# Side-chain substitutions in a nanobody against a DUF6966 protein

The starting design was a 121-residue nanobody modelled against a largely helical face of a DUF6966 domain-containing protein from Pseudomonadota. All structures and binding outcomes described here came from prediction, and none was measured.

Target sequence: MGPKTQELVSVLDELASVLESDGNTYWSGWVLKVRARLLNSDYSGIELLLSAYGGMGSLNDVVLGQNNKDGVIEWKPEHTGLNERFTVLSSKAWELASAIKRSQ

Starting nanobody: EVQLVESGGGLVQAGGSLRLSCAASGFTGPIRFMDWYRQAPGKQRVVVAPIDSGGDTRYSNSVKGRFTISRDNAKNTVYLQMNSLKPEDTAVYYCAADTLDGSTWIITEYWGQGTQVTVSS

Computed backbone of the complex, before any changes:
């Protein structure tokens, strides 16, 4: 496993943790599936990850730190930091995956 | 023994419809995602539509608006309704399922044998 792929696996681990901490089990599960493929040297994981970016309802549209109470959306106190960390990790994952795809 | 069995593939004219089914058996725990993938001749296998146990779904841009995935958790069966089919949809369609061990975060993936879909112009 090359240095970029090792770095991507580490980024995905952090990204999954951030998503899981906010209860976003759909995207945390998606990210963990990508990580599992990469750990098994299955580079279809790169295409799987990249397919999550773009379009309505994509990974790009994820907003963390919200509570839904009886249809009312409230912000968790930590939402700004949570979304900042998510954005950094998501952008880094995209950059690494794109670089790995170009080098194939 | 874990099995995923696809059915419903075949030959159809462009503009037509097909409904694929995938039945899962032999699983001892909950299945997180049940997904449809497809592999066109000479291409990589790519995700078409995932669905999780809660019914949350996504679609690839190439099929959005034409394909609908649905899941029957009681039967451990996933369906793919394919409408307005195009020659570009010609591929072997694979069902996949995965399980997550929440304590270790280990994913195990399972695959069916595939069902051929051919769309003639």
């Amino acid at each position: 496993m090359g240095p970029k792929t090792q770095e991507l696996v580490s980024v995905l681990d952090e990204l999954a943790s951030v998503l899981e901490s906010d209860g976003n089990t759909y995207w945390s599960g998606w990210v963990l599936k990508v990580r599992a493929r990469l750990l098994n040297s299955d580079y279809s994981g790169i295409e799987l990850l990249l397919s999550a970016y773009g379009g309505m309802g994509s990974l790009n549209d994820v907003v963390l730190g919200q509570n839904n109470k009886d249809g009312v959306i409230e912000w968790k106190p930590e939402h700004t930091g949570l979304n900042e960390r998510f954005t950094v990790l998501s952008s880094k994952a995209w950059e690494l995956a794109s670089a790995i795809k170009r080098s194939q | 023994e874990v099995q995923l069995v696809e059915s419903g593939g075949g030959l159809v004219q462009a503009g037509g419809s097909l409904r694929l089914s995938c039945a899962a058996s032999g699983f001892t725990g909950p299945i997180r995602f049940m997904d449809w993938y497809r592999q066109a001749p000479g291409k990589q296998r790519v995700v078409v539509a995932p669905i999780d146990s809660g019914g949350d779904t996504r679609y690839s841009n190439s099929v959005k608006g034409r394909f609908t995935i649905s899941r029957d958790n009681a039967k451990n069966t996933v369906y793919l309704q394919m409408n307005s089919l195009k020659p570009e949809d010609t591929a072997v369609y694979y069902c996949a399922a995965d399980t997550l061990d929440g304590s270790t975060w280990i994913i195990t993936e399972y695959w069916g044998q595939g069902t051929q879909v051919t769309v003639s112009s």

Numbering runs sequentially along each chain and follows no antibody scheme. At the centre of the interface, the binder's F33 lay against target Y26, G29, W30 and K33. CDR2 gathered around target Y26 and W30, while hydrophobic CDR3 residues covered target L32. The binder's D35 and D98 formed salt bridges with target K33, and its E109 formed one with target R37. Each variant was made from the best design so far, called the parent sequence.

## 1. D98Q

D98Q, in CDR3, was predicted to be deleterious. The aspartate had formed a salt bridge with target K33, and with glutamine the nanobody could not be placed reliably. Glutamine can hydrogen bond but is uncharged, which suggests that the negative charge mattered here.

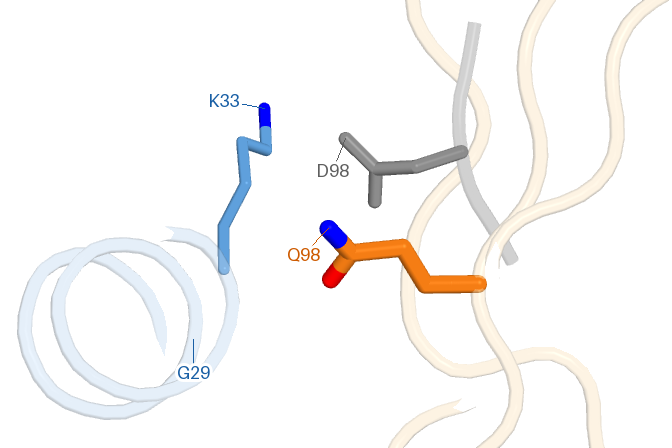
D98Q beside target G29 and K33, with the old side chain in gray, the new one in orange and target residues in blue. Here and below, any dashes link polar atoms that lie close in one sampled model; a bond that most other predictions lack is treated as absent in the text.

## 2. F33W

The modelled interface deteriorated with F33W in CDR1. Phenylalanine had nestled among target Y26, G29, W30 and K33, whereas the variant had no dependable binding mode. Glycine leaves a shallow hollow on a helix, and the one at target G29 may fit a phenyl ring better than a bulkier indole.

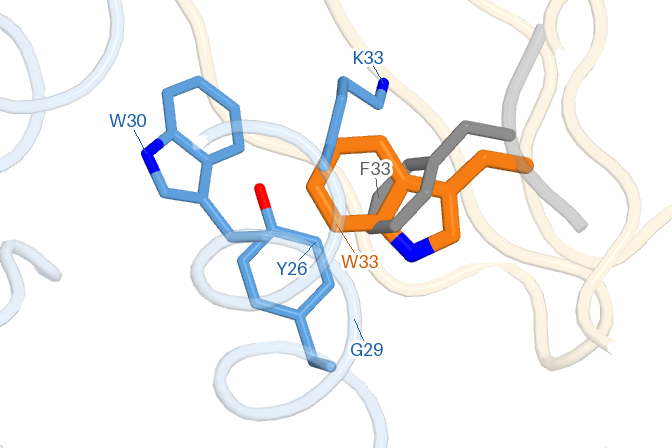
F33W with target Y26, G29, W30 and K33.

## 3. P50I

P50I, in CDR2, was expected to hurt. Proline had rested against target W30, and isoleucine left the complex uncertain. Both are nonpolar, so proline's compact shape or its restraint on the backbone probably counted for more than hydrophobicity alone.

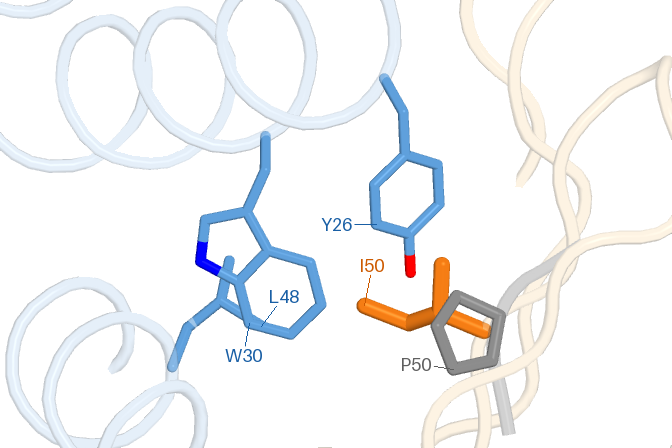
P50I near target Y26, W30 and L48.

## 4. E109D

The CDR3 substitution E109D was predicted to be deleterious. Glutamate had lain along target K33 and R37, forming a salt bridge with the arginine. Aspartate kept the charge but gave no convincing complex, perhaps because it is one methylene shorter and could not reach as well.

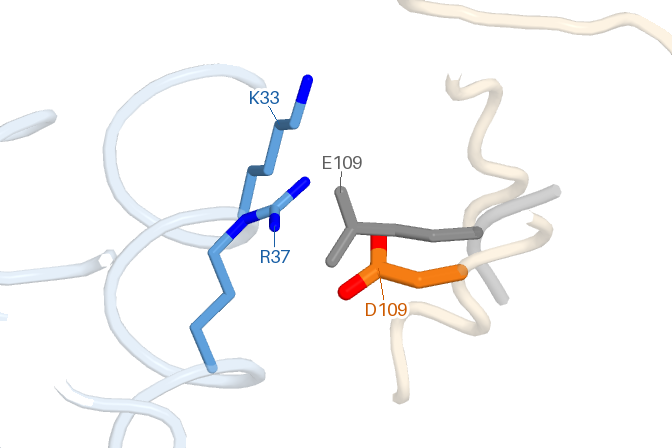
E109D alongside target K33 and R37.

## 5. W105G

With W105G in CDR3, the modelled interface deteriorated. Tryptophan had spanned target A16, S17 and L32, and without it the nanobody's position was unresolved. Glycine removes a broad nonpolar surface and makes a loop more flexible, and either effect could have contributed.

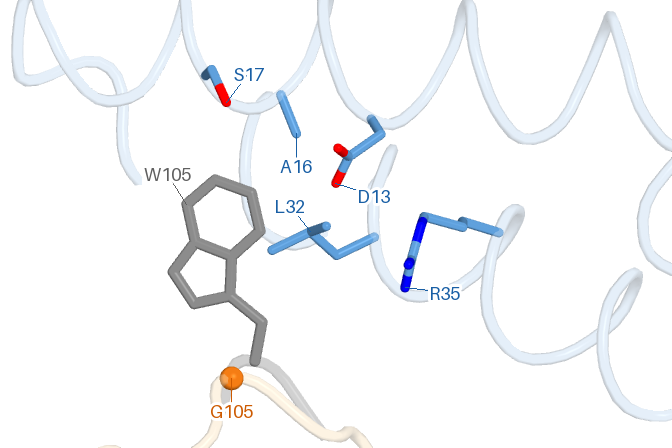
W105G with target D13, A16, S17, L32 and R35.

## 6. D56G

D56G, in CDR2, was expected to hurt binding. Aspartate had leaned against target Y26, while the glycine variant could not be positioned with confidence. The side chain may have helped enclose that tyrosine or kept its own loop in shape.

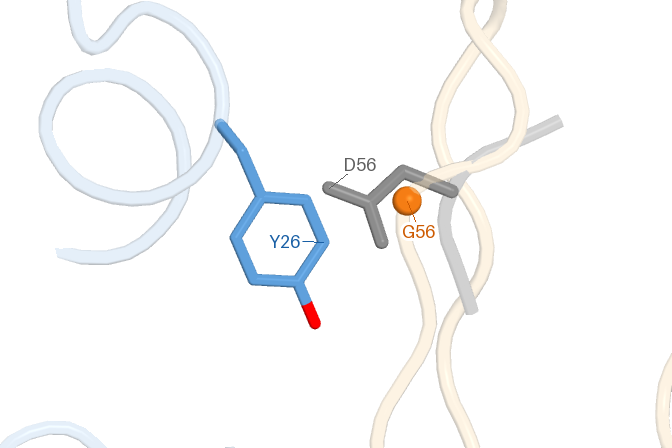
D56G next to target Y26.

## 7. L100V

The prediction for L100V in CDR3 was deleterious. Leucine had made a hydrophobic contact with target L32, and no reliable arrangement emerged with valine. Shorter and branched closer to the backbone, valine may have fallen short of that surface.

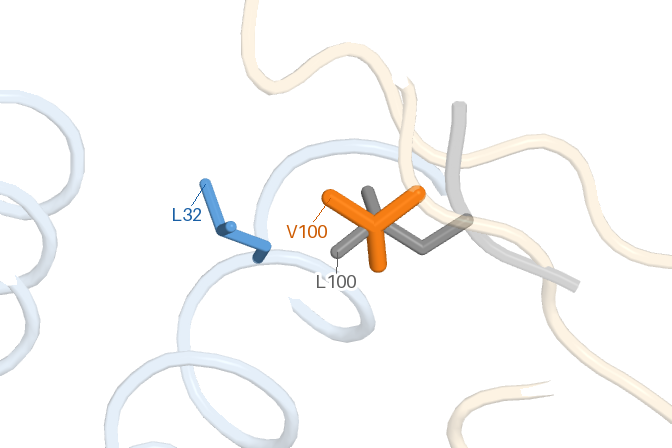
L100V next to target L32.

## 8. I107R

I107R, also in CDR3, was expected to hurt. Isoleucine had covered target L32 and A36, but arginine left the binding geometry in doubt. A long, positive side chain probably suited neither this nonpolar patch nor the nearby target K33 and R37. The starting design remained the parent sequence.

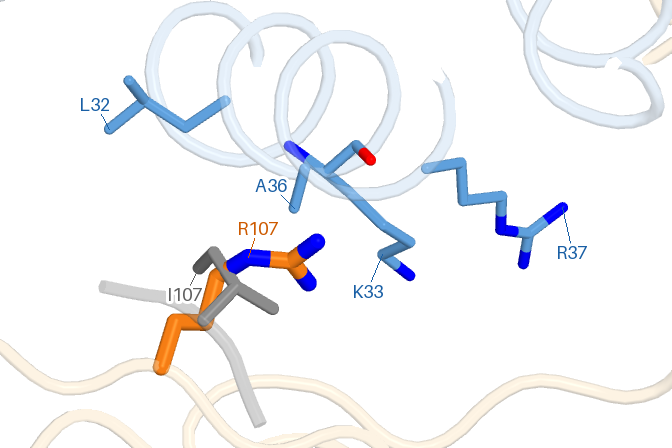
I107R laid onto the parent's pose, with target L32, K33, A36 and R37.

## 9. R32Y

R32Y, in CDR1, was predicted to be beneficial. Arginine had only grazed target T25, S28 and G29. Tyrosine settled against target T25 and G29 and hydrogen bonded to the T25 backbone, while the binder's I107 gained a contact with target K33.

A rigid ring tipped with a hydroxyl can cover a flat surface and reach an exposed backbone group, which plausibly made it a better fit than flexible arginine. R32Y was carried into the parent sequence.

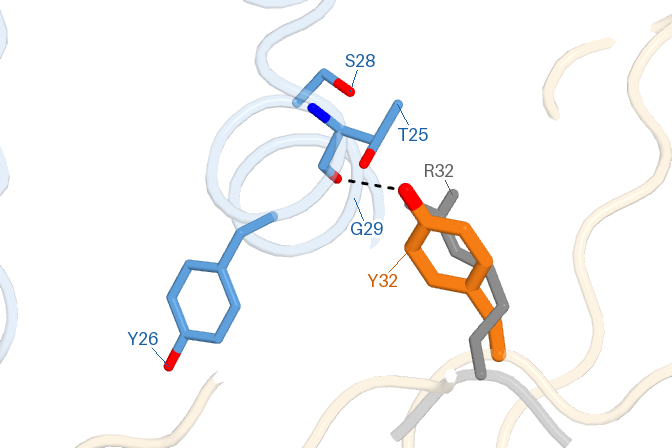
R32Y with target T25, Y26, S28 and G29.

## 10. R58A

The modelled interface deteriorated sharply with R58A in CDR2. In the new parent, arginine had lain against target Y26 and M56, and alanine yielded no trustworthy placement. The arginine made no salt bridge with the target, so its value probably lay in the contact surface of its long chain and flat guanidinium group.

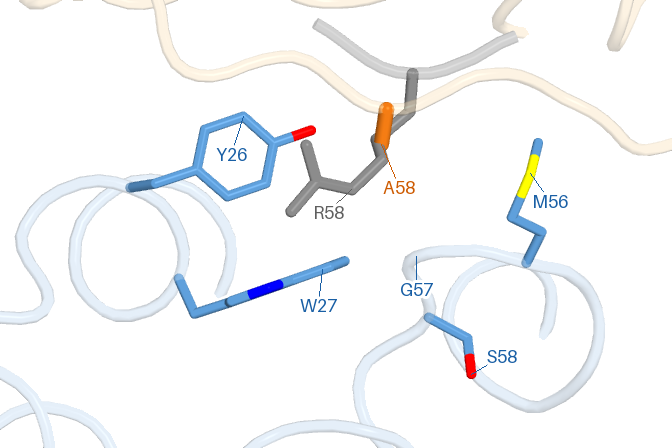
R58A with target Y26, W27, M56, G57 and S58.

## 11. D56G

D56G, now in the parent carrying Y32, was again predicted to be deleterious. This time the complex could be modelled, and glycine only brushed target Y26 where aspartate had rested against it. The binder's R58 picked up a contact with target W27 and a hydrogen bond to the backbone of target S51, but these did not compensate. Both results fit a role for the binder's D56 in enclosing target Y26.

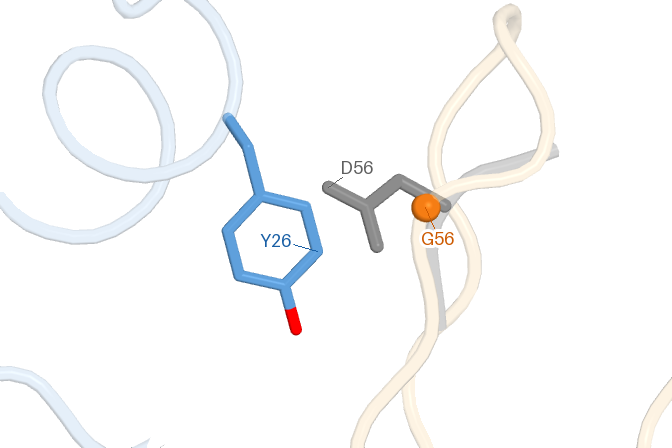
D56G beside target Y26.

## 12. D52I

D52I, in CDR2, was expected to hurt considerably. Aspartate had also bordered target Y26, and with isoleucine the model found no clear binding mode. Although a nonpolar residue might seem a natural neighbour for an aromatic ring, this site may need a small polar group, either to fit or to support the loop.

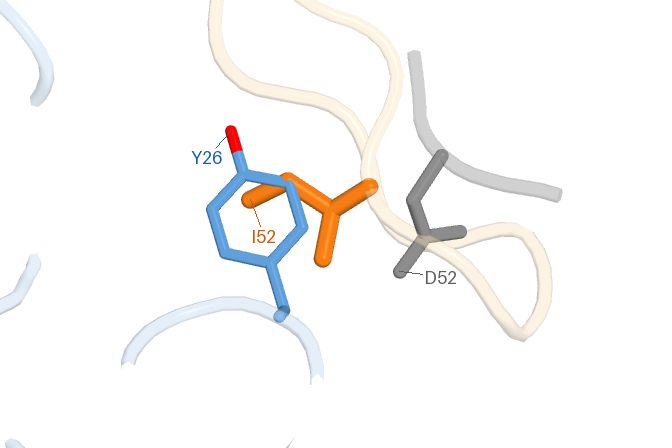
D52I laid onto the parent's pose, with target Y26.

## 13. Y32L

Y32L, in CDR1, was predicted to be deleterious. Tyrosine had touched target T25 and G29 and hydrogen bonded to the T25 backbone, whereas leucine left the nanobody's orientation uncertain. With arginine and leucine both faring worse, the position seemed to favor tyrosine's pairing of ring and hydroxyl, though no variant separated the two.

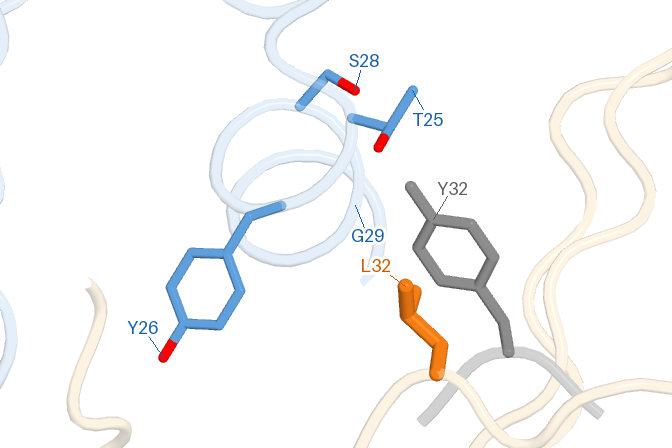
Y32L with target T25, Y26, S28 and G29.

## 14. Y59Q

With Y59Q in CDR2, the modelled interface deteriorated greatly. Tyrosine had made only glancing contact with target G55 and M56, yet the glutamine variant could not be placed reliably. The contacts do not explain so large an effect, although the ring may have supported the nanobody's own structure.

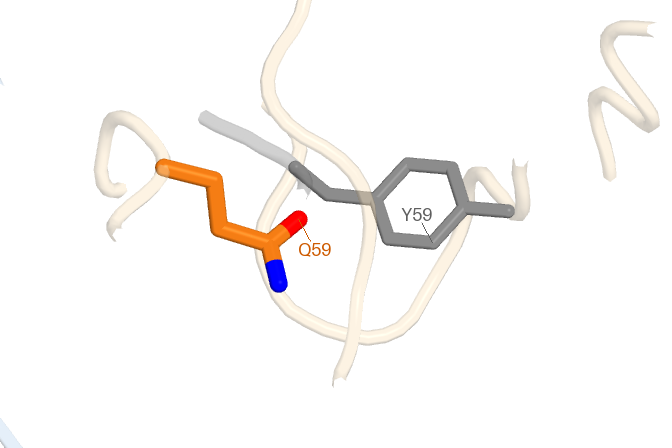
Y59Q, with no target residue close enough to be drawn.

## 15. I107V

I107V, in CDR3, was predicted to be strongly beneficial. Valine touched the same target residues as isoleucine, namely L32, K33 and A36, and the gains appeared elsewhere. The binder's W105 added a contact with target D13 and a hydrogen bond to target E20, and its R58 came against target W27.

Removing one carbon may have let the nanobody seat more closely while keeping the nonpolar character that arginine lacked at this position. I107V joined R32Y in the parent sequence.

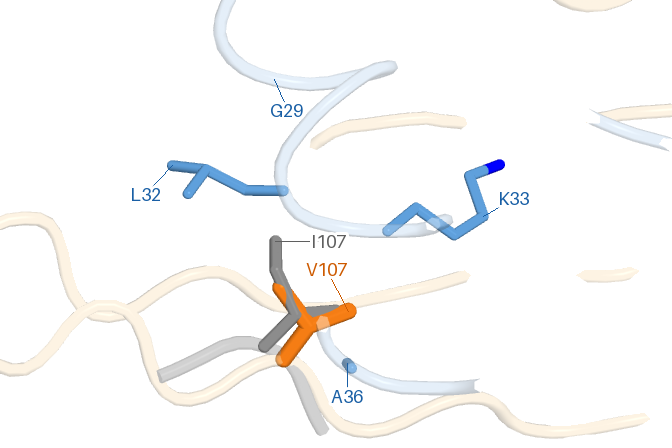
I107V with target G29, L32, K33 and A36.

## 16. G102R

The CDR3 substitution G102R was expected to help. Glycine had made no consistent contact with the target. Arginine formed a salt bridge with target E20, lay against target T25, and hydrogen bonded to that residue's backbone and to target S28. The binder's Y32 lost its contact with target G29 but gained a hydrogen bond to the backbone of target Y26.

Arginine's reach and positive charge probably suited this polar, acidic edge of the site, and the substitution was kept.

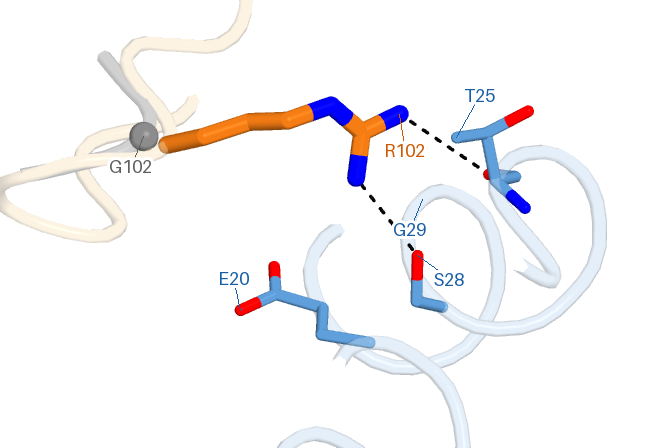
G102R with target E20, T25, S28 and G29.

## The final design and what the target favors

The best design combined R32Y, G102R and I107V. Its interface was confidently modelled, and it was predicted to be far better than the start.

Final nanobody: EVQLVESGGGLVQAGGSLRLSCAASGFTGPIYFMDWYRQAPGKQRVVVAPIDSGGDTRYSNSVKGRFTISRDNAKNTVYLQMNSLKPEDTAVYYCAADTLDRSTWIVTEYWGQGTQVTVSS

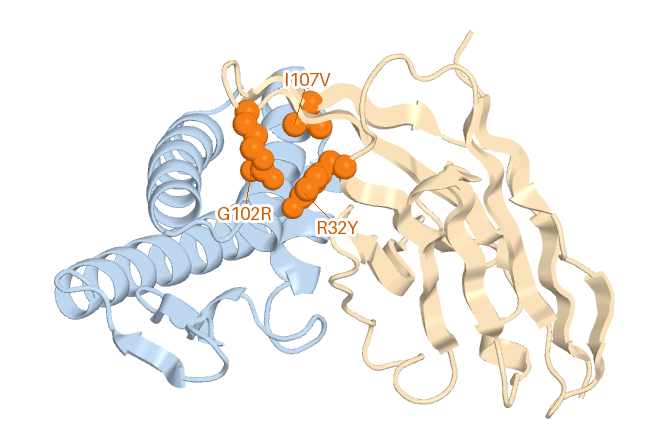
The whole final complex, with the target in pale blue, the binder in pale orange and side chains that differ from the start as orange spheres.

The predictions favor closely fitted nonpolar side chains along the target helix from Y26 to A36. On the binder, that means F33 over target G29, P50 against target W30, and L100, W105 and V107 around target L32. Size mattered in both directions: valine was preferred to isoleucine at binder position 107, but leucine to valine at 100.

Around this core, they favor complementary charges and hydrogen bonds. The binder's D35 and D98 met target K33, its longer E109 reached target R37, and its R102 paired with target E20. A tyrosine at binder position 32 hydrogen bonded to the backbone of target T25 and Y26, while the binder's D52, D56 and R58 surrounded target Y26.

In the binder, the predictions argue against adding bulk at 33 or 50, neutralizing 98, placing isoleucine at 52 or arginine at 107, and trimming 56, 58, 100, 105 or 109. They also favor keeping the binder's Y59, despite how little of the target it touched.